User: The target is aspartate ammonia-lyase from Pseudomonadota.

Target sequence: MASQKEKYHKGMSGEYAVASELHRRLISASVTYGNYKSADVIAFSDKSEKSVIIEVKTTSKNKWVVGSSKLPPPSQKPWVFVHMPEDLNACPRFFVFTQSELHDLLEPIENEYYRKFKEKHGEDYGSRAGVVNLNLKQALPFENKWKTLLSQLAG

Starting binder: MRNSRAELREHIRMLQRRIRSGPAQLREALEAARGNPARRRYIRRMFRANLRNARHILRALQRTLRRQ

Predicted structure:
Amino acid sequence: MASQKEKYHKGMSGEYAVASELHRRLISASVTYGNYKSADVIAFSDKSEKSVIIEVKTTSKNKWVVGSSKLPPPSQKPWVFVHMPEDLNACPRFFVFTQSELHDLLEPIENEYYRKFKEKHGEDYGSRAGVVNLNLKQALPFENKWKTLLSQLAG
Amino acid sequence: MRNSRAELREHIRMLQRRIRSGPAQLREALEAARGNPARRRYIRRMFRANLRNARHILRALQRTLRRQ
Repeated sequence: MASQKEKYHKGMSGEYAVASELHRRLISASVTYGNYKSADVIAFSDKSEKSVIIEVKTTSKNKWVVGSSKLPPPSQKPWVFVHMPEDLNACPRFFVFTQSELHDLLEPIENEYYRKFKEKHGEDYGSRAGVVNLNLKQALPFENKWKTLLSQLAG
Repeated sequence: MRNSRAELREHIRMLQRRIRSGPAQLREALEAARGNPARRRYIRRMFRANLRNARHILRALQRTLRRQ
């Protein structure tokens, strides 16, 4: 199990990696919460004067935790999932979604799971605790789709 | 679509919280890097840059809110 120091550094590296990519694209960015477990980045375009809060999730493994027991509902909120390789010489990878895109991708998978549960057990899954994950393979079509995020900041 | 007044207020509050909590969070980050002078210098530089960016954005959003 990763130490607290390792978790701290991984979280910070992901948040700042996203901010760096935004700055490269002439978007001002800042990490809005100072603790290393809650990773929101605010982005601001000086040109359009628009701002948006971005959800950032970072992993070195092959999946990210998206939510506890429920899919996030449809919305325009942008998410960036960061894969931070354990090889320090490898570059991070970025997967960009709106919350609606994330919801639409995962909803059929969650619905199929619940349908099979009902068939097997004769009852609905209900409000049982569970973790909603996004797998790296599922995220691949969204790699480097920065236009999704940048379009929200355009004038 | 430009930000609504409610969105602007939410973003402003988050930035104000970030600026207010910065010193404590810097101290925590530096403690985690105790014994590593190069990393501590990097951490200080990154926190200062992030704080500068937060202040820039905050002032811009406050101006936008006043104009609405």

Expert: All structures and binding outcomes here are computed predictions, not measurements.

User: Step one is I57M and R67H. In the binder's second helix, Ile57 packs against target Ser28, Ala29 and Phe44, and Arg67 forms a salt bridge with target Glu49. Is predicted binding stronger, weaker or unchanged?

Expert: Weaker, so the starting design remains the baseline. Met57 trades target Ala29 for Ser30 and Ile42, and His67 has no steady partner. The altered fit or the lost charge pair could be responsible.

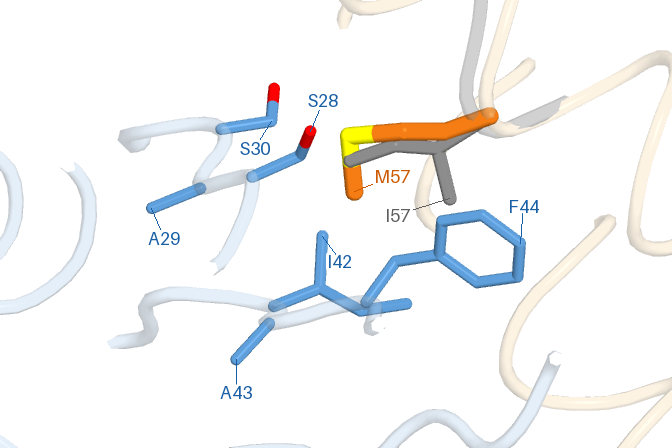
I57M beside target Ser28, Ser30 and Phe44, with the old side chain gray, the new one orange and target residues blue. Dashes in these pictures mark polar contacts in a single prediction; the text goes by what most predictions agree on, which may be fewer bonds.

User: Next come I43M, H56Q and I57V. Binder Ile43 has no steady contact, while His56 hydrogen-bonds to target Asp46. Does predicted binding go down?

Expert: Yes, sharply, and no reliable complex emerges. The smaller valine may underfill the space beside target Phe44, but the replacements cannot be separated.

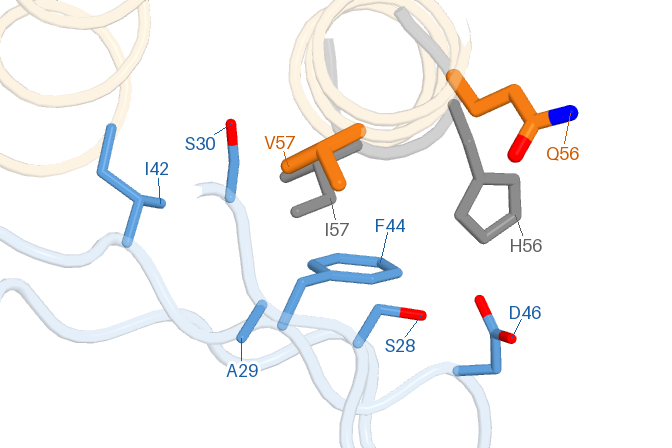
I57V and H56Q near target Phe44 and Asp46.

User: What do L15Y, R17W and Q25K do to affinity? In the binder's first helix, Leu15 touches target Ile42, Arg17 has no steady partner, and Gln25 hydrogen-bonds to target Gly34's backbone.

Expert: They greatly reduce predicted affinity, leaving the binder's placement uncertain. Tyrosine may be too bulky against target Ile42.

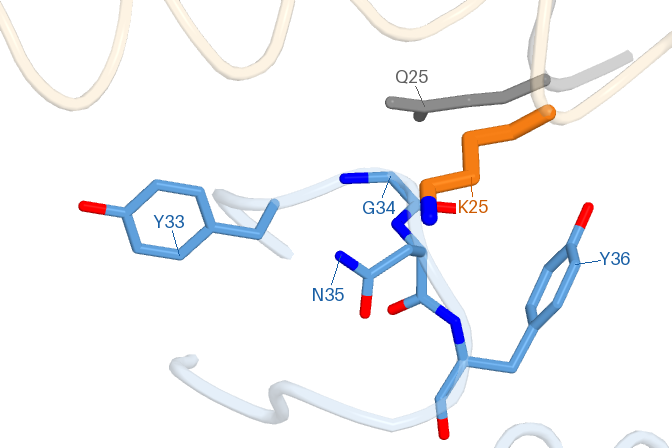
Q25K, overlaid on the baseline's pose, near target Tyr33 and Gly34.

User: Do E10A, R18K and A60I favour binding? The old residues touch target Ile53, Thr32 and Phe44, respectively.

Expert: They are predicted to disfavour it. Lys18 and Ile60 keep their partners, but Ala10 hardly reaches target Ile53, and binder His56 loses its hydrogen bond. These losses may explain the decline.

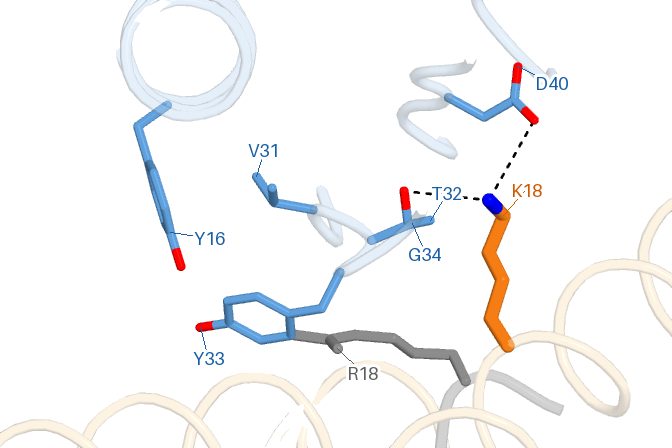
R18K near target Thr32 and Tyr33.

User: Take L15K, A54S and L61I. Binder Leu15 rests on target Ile42, Ala54 grazes target Ser30, and Leu61 contacts target Phe44 and Ser51. Stronger, weaker or unchanged?

Expert: Much weaker in the prediction, with no dependable pose. Placing lysine's charge against a hydrophobic residue is one plausible cost.

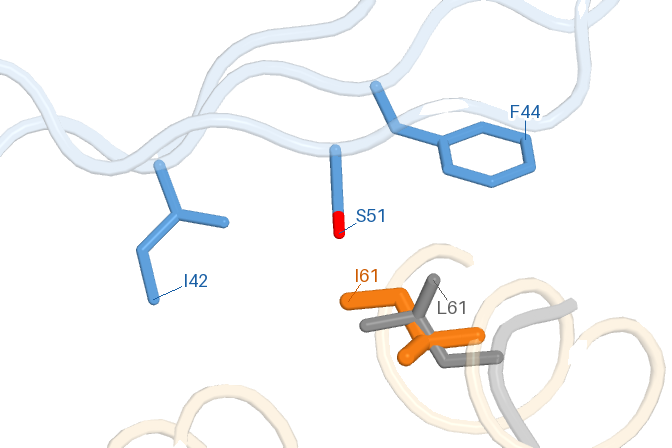
L61I near target Ile42, Phe44 and Ser51.

User: Does binding fall with N3S, R17I and R67Y? Binder Asn3, in a loop, hydrogen-bonds to target Ser51's backbone, Arg17 is unpaired, and Arg67 pairs with target Glu49.

Expert: Yes, predicted binding falls steeply, and the docking is uncertain. Serine may be too short for that hydrogen bond, and tyrosine cannot form a salt bridge.

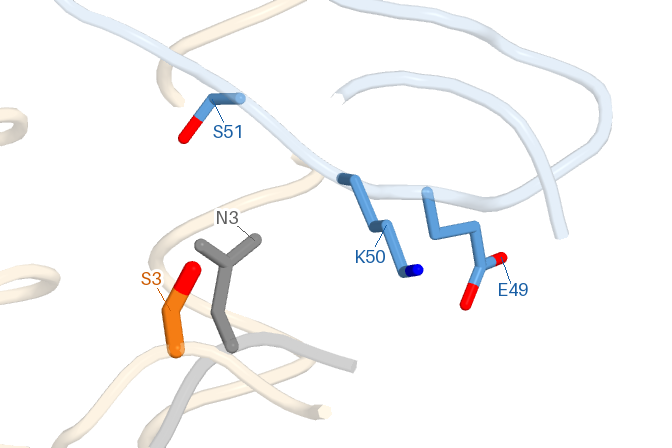
N3S near target Lys50 and Ser51.

User: How do N3R, A29W and N50F affect affinity? Besides Asn3's bond, binder Ala29 touches target Tyr8, while Asn50 touches target Ser30 and hydrogen-bonds to Val31's backbone.

Expert: Predicted affinity drops greatly, without a convincing complex. All three side chains grow, so crowding is plausible, and phenylalanine cannot make asparagine's hydrogen bond.

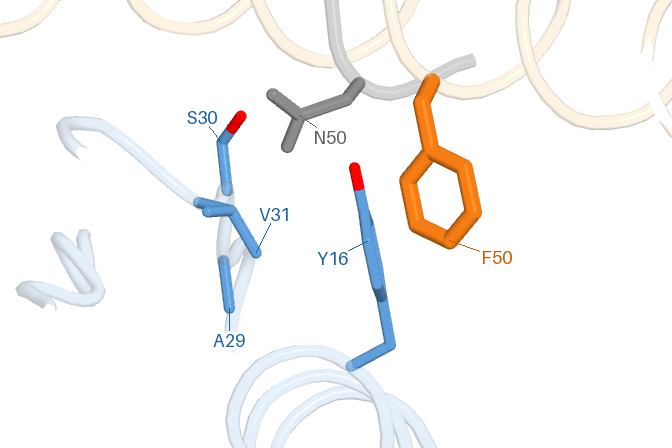
N50F near target Tyr16, Ser30 and Val31.

User: Do L61Y and R67F help or hinder? They replace the leucine against target Phe44 and Ser51 and the arginine paired with target Glu49.

Expert: They hinder predicted binding severely, and no trustworthy pose results. The rings may fit poorly where those more flexible side chains sit.

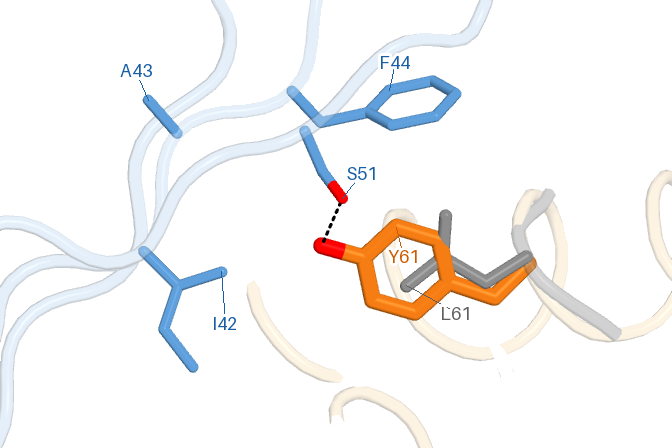
L61Y near target Phe44 and Ser51.

User: How would you class L15M with A32V? Binder Leu15 contacts target Ile42, and Ala32 contacts target Tyr8.

Expert: As a weaker predicted binder. Met15 keeps target Ile42 and adds Ser30, but Val32 has no steady contact, and binder Met46 leaves target Tyr16. The lost packing may outweigh the gain.

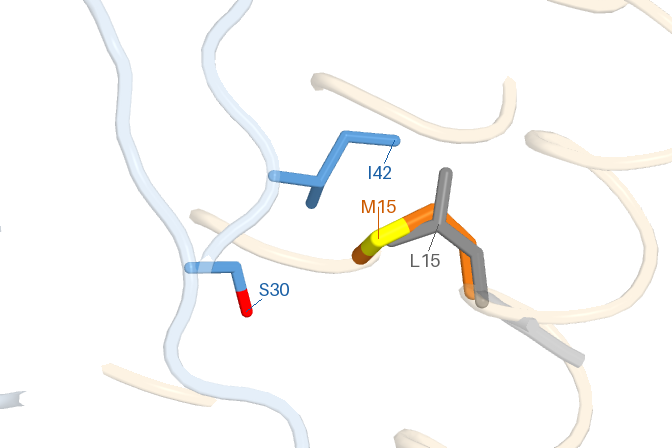
L15M beside target Ser30 and Ile42.

User: Is binding lower with M1E, H56L and R67H? Binder Met1's backbone hydrogen-bonds to target Lys50, while His56 and Arg67 engage target Asp46 and Glu49.

Expert: Yes, far lower in the model, with no secure placement. Weakening the pairings with both target acids together may be costly.

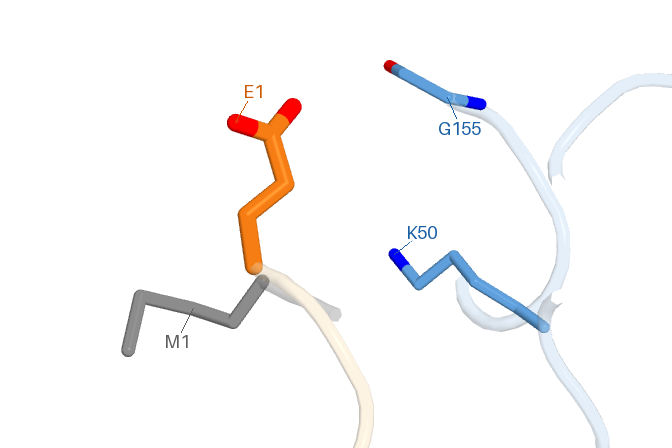
M1E near target Lys50.

User: What happens to affinity with R18E, A32M and L61D? Arg18 touches target Thr32, Ala32 touches target Tyr8, and Leu61 touches target Phe44 and Ser51.

Expert: It is predicted to decrease. Glu18 adds target Tyr33, Met32 shifts to target Lys5 and His9, and Asp61 hydrogen-bonds to target Ser51 but leaves Phe44. Losing that hydrophobic contact may matter most.

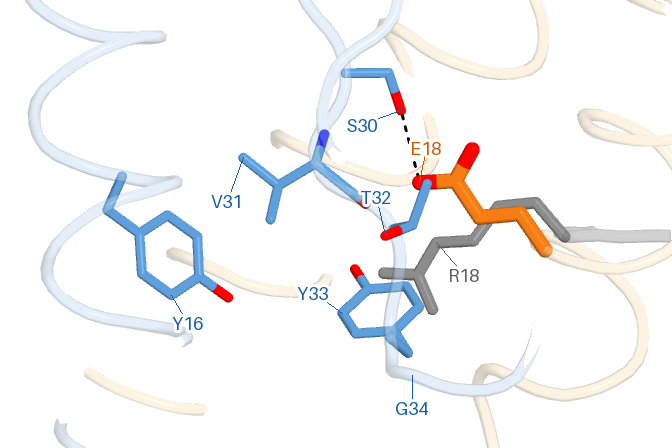
R18E beside target Thr32 and Tyr33.

User: Do T64V and R67A favour or disfavour binding? Binder Thr64 only brushes target Glu49, Arg67's partner.

Expert: Neither: predicted binding is about level, and the baseline stays. Val64 packs against target Glu49 while the salt bridge disappears. Either the bridge matters little or the new packing compensates.

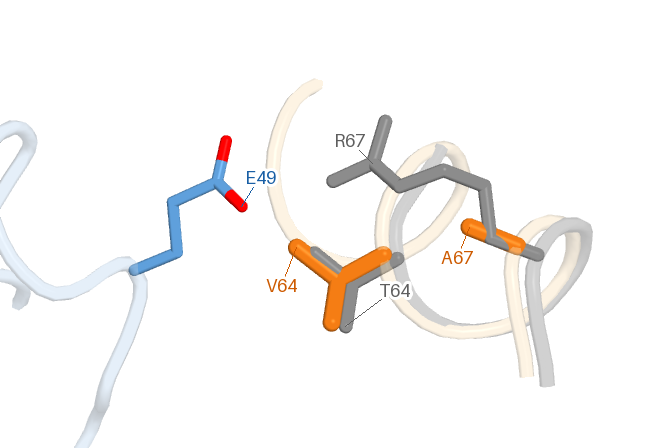
T64V and R67A near target Glu49.

User: Where do N50Q, N53L and H56N fall: stronger, weaker or unchanged? The old residues hydrogen-bond to the target's Val31 backbone, His23 and Asp46, respectively.

Expert: Predicted binding is weaker. Gln50 bonds to target Tyr16 and Tyr33 instead, Leu53 only skims the surface, and Asn56 has no steady partner. The new bonds apparently do not repay the original ones.

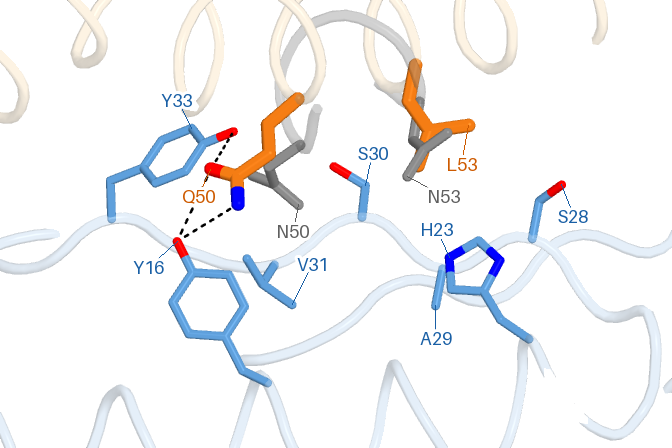
N50Q and N53L near target Tyr16, His23, Val31 and Tyr33.

User: Does binding decline with R17D, A32M and T64I? Binder Arg17 is unpaired, Ala32 touches target Tyr8, and Thr64 grazes target Glu49.

Expert: No, predicted binding rises, and this becomes the baseline. Asp17 remains unpaired, Met32 reaches target Lys5 and His9, and Ile64 packs against target Phe44 and Glu49. Extra hydrophobic coverage probably helps, though no single replacement can take the credit.

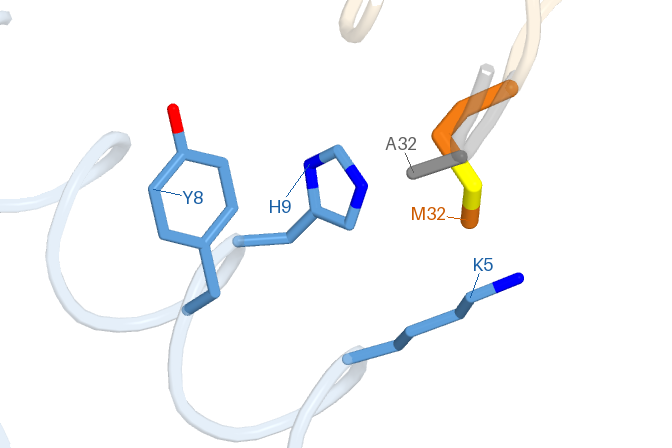
A32M beside target Lys5, Tyr8 and His9.

User: What do N3F, I57V and L61M do to this baseline's affinity? Binder Asn3 hydrogen-bonds to target Ser51, and Ile57 and Leu61 both contact target Phe44.

Expert: They cut predicted affinity drastically, leaving no reliable pose. Phenylalanine lacks asparagine's polar group, and the other replacements may disturb the fit around target Phe44.

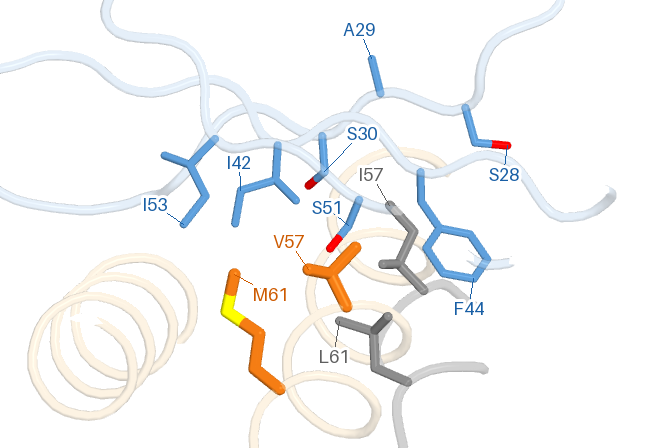
I57V and L61M near target Ile42, Phe44 and Ser51.

User: Are R18Q, M32Y and A60K favourable or unfavourable? Arg18 now bonds to target Val31's backbone and touches Thr32 and Tyr33. Met32 contacts target Lys5 and His9, and Ala60 contacts target Phe44.

Expert: Favourable in the prediction, so all three enter the baseline. Gln18 bonds to target Tyr33's backbone, and Tyr32 covers target Gln4, Lys5 and Tyr8. Lys60 keeps target Phe44 and forms a salt bridge with Asp46, which binder His56 releases. The broad ring and the charge pair plausibly both contribute.

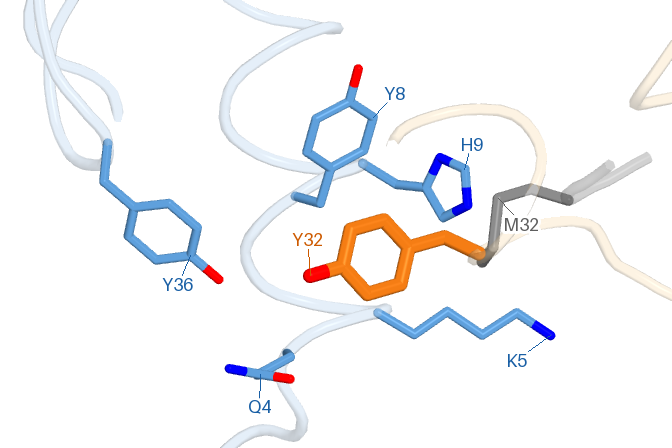
M32Y beside target Gln4, Lys5 and Tyr8.

User: Consider Q18R, Y32A and K60A, replacing the residues against target Tyr33, Tyr8 and Asp46, respectively. Stronger, weaker or unchanged?

Expert: Weaker, as modelled, so the baseline holds. Arg18 bonds to target Ser30 and Asp40's backbone, but Ala32 scarcely reaches target Lys5, and Ala60 cannot form the salt bridge. This supports the previous replacements as a group.

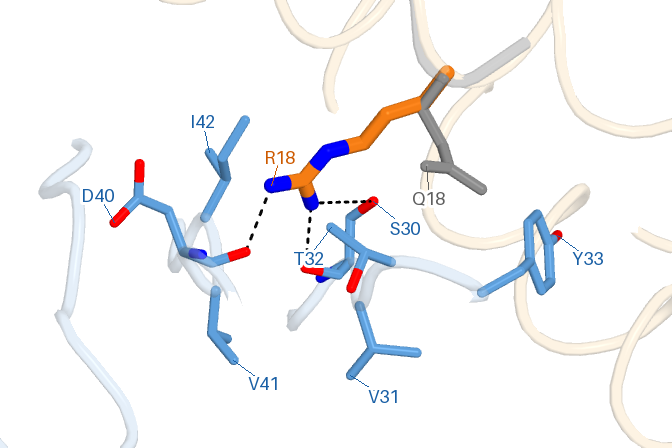
Q18R near target Ser30, Asp40 and Ile42.

User: Does binding go down with M46L and H56Y? Binder Met46 touches target Met12 and Tyr16, while His56 now only grazes target Ser28 and Asp46.

Expert: No, it is predicted to go up, and both are kept. Leu46 retains only target Tyr16, while Tyr56 both packs against and hydrogen-bonds to target Asp46. Tyrosine's longer reach is a likely reason, although its effect is not isolated.

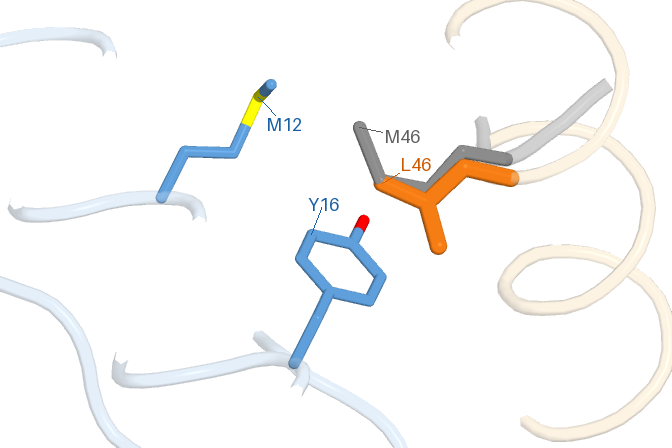
M46L near target Met12 and Tyr16.

User: Which design is best overall, and what does this target want?

Expert: This baseline, carrying R17D, R18Q, A32Y, M46L, H56Y, A60K and T64I, has a confidently modelled interface and far better predicted binding than the start.

Final binder: MRNSRAELREHIRMLQDQIRSGPAQLREALEYARGNPARRRYIRRLFRANLRNARYILRKLQRILRRQ

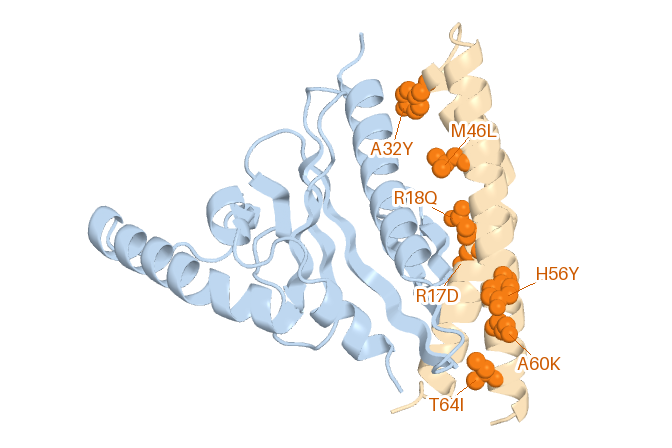
The final complex, with the target pale blue, the binder pale orange and side chains changed from the start as orange spheres.

The predictions favour hydrophobic cover over the target's strands: binder Met14 and Leu15 on target Ile42, and binder Ile57, Leu61 and Ile64 on target Phe44. Against the target's helices, they favour a broad aromatic at binder position 32, by target Lys5 and Tyr8, and leucine at 46, by target Tyr16.

Around this packing, they favour hydrogen bonds from binder Asn3 and His11 to target Ser51, Gln18 to target Tyr33, Asn50 to target Val31, and Asn53 to target His23. Target Asp46 suits binder Tyr56 and Lys60 together, while Arg67's salt bridge may be negotiable.

The predictions discourage replacing binder Asn3, Leu15, Asn50, Ile57 or Leu61, even conservatively, or putting glutamine, asparagine or leucine at 56. Every such variant fares worse, though always alongside other replacements, so individual blame remains an inference.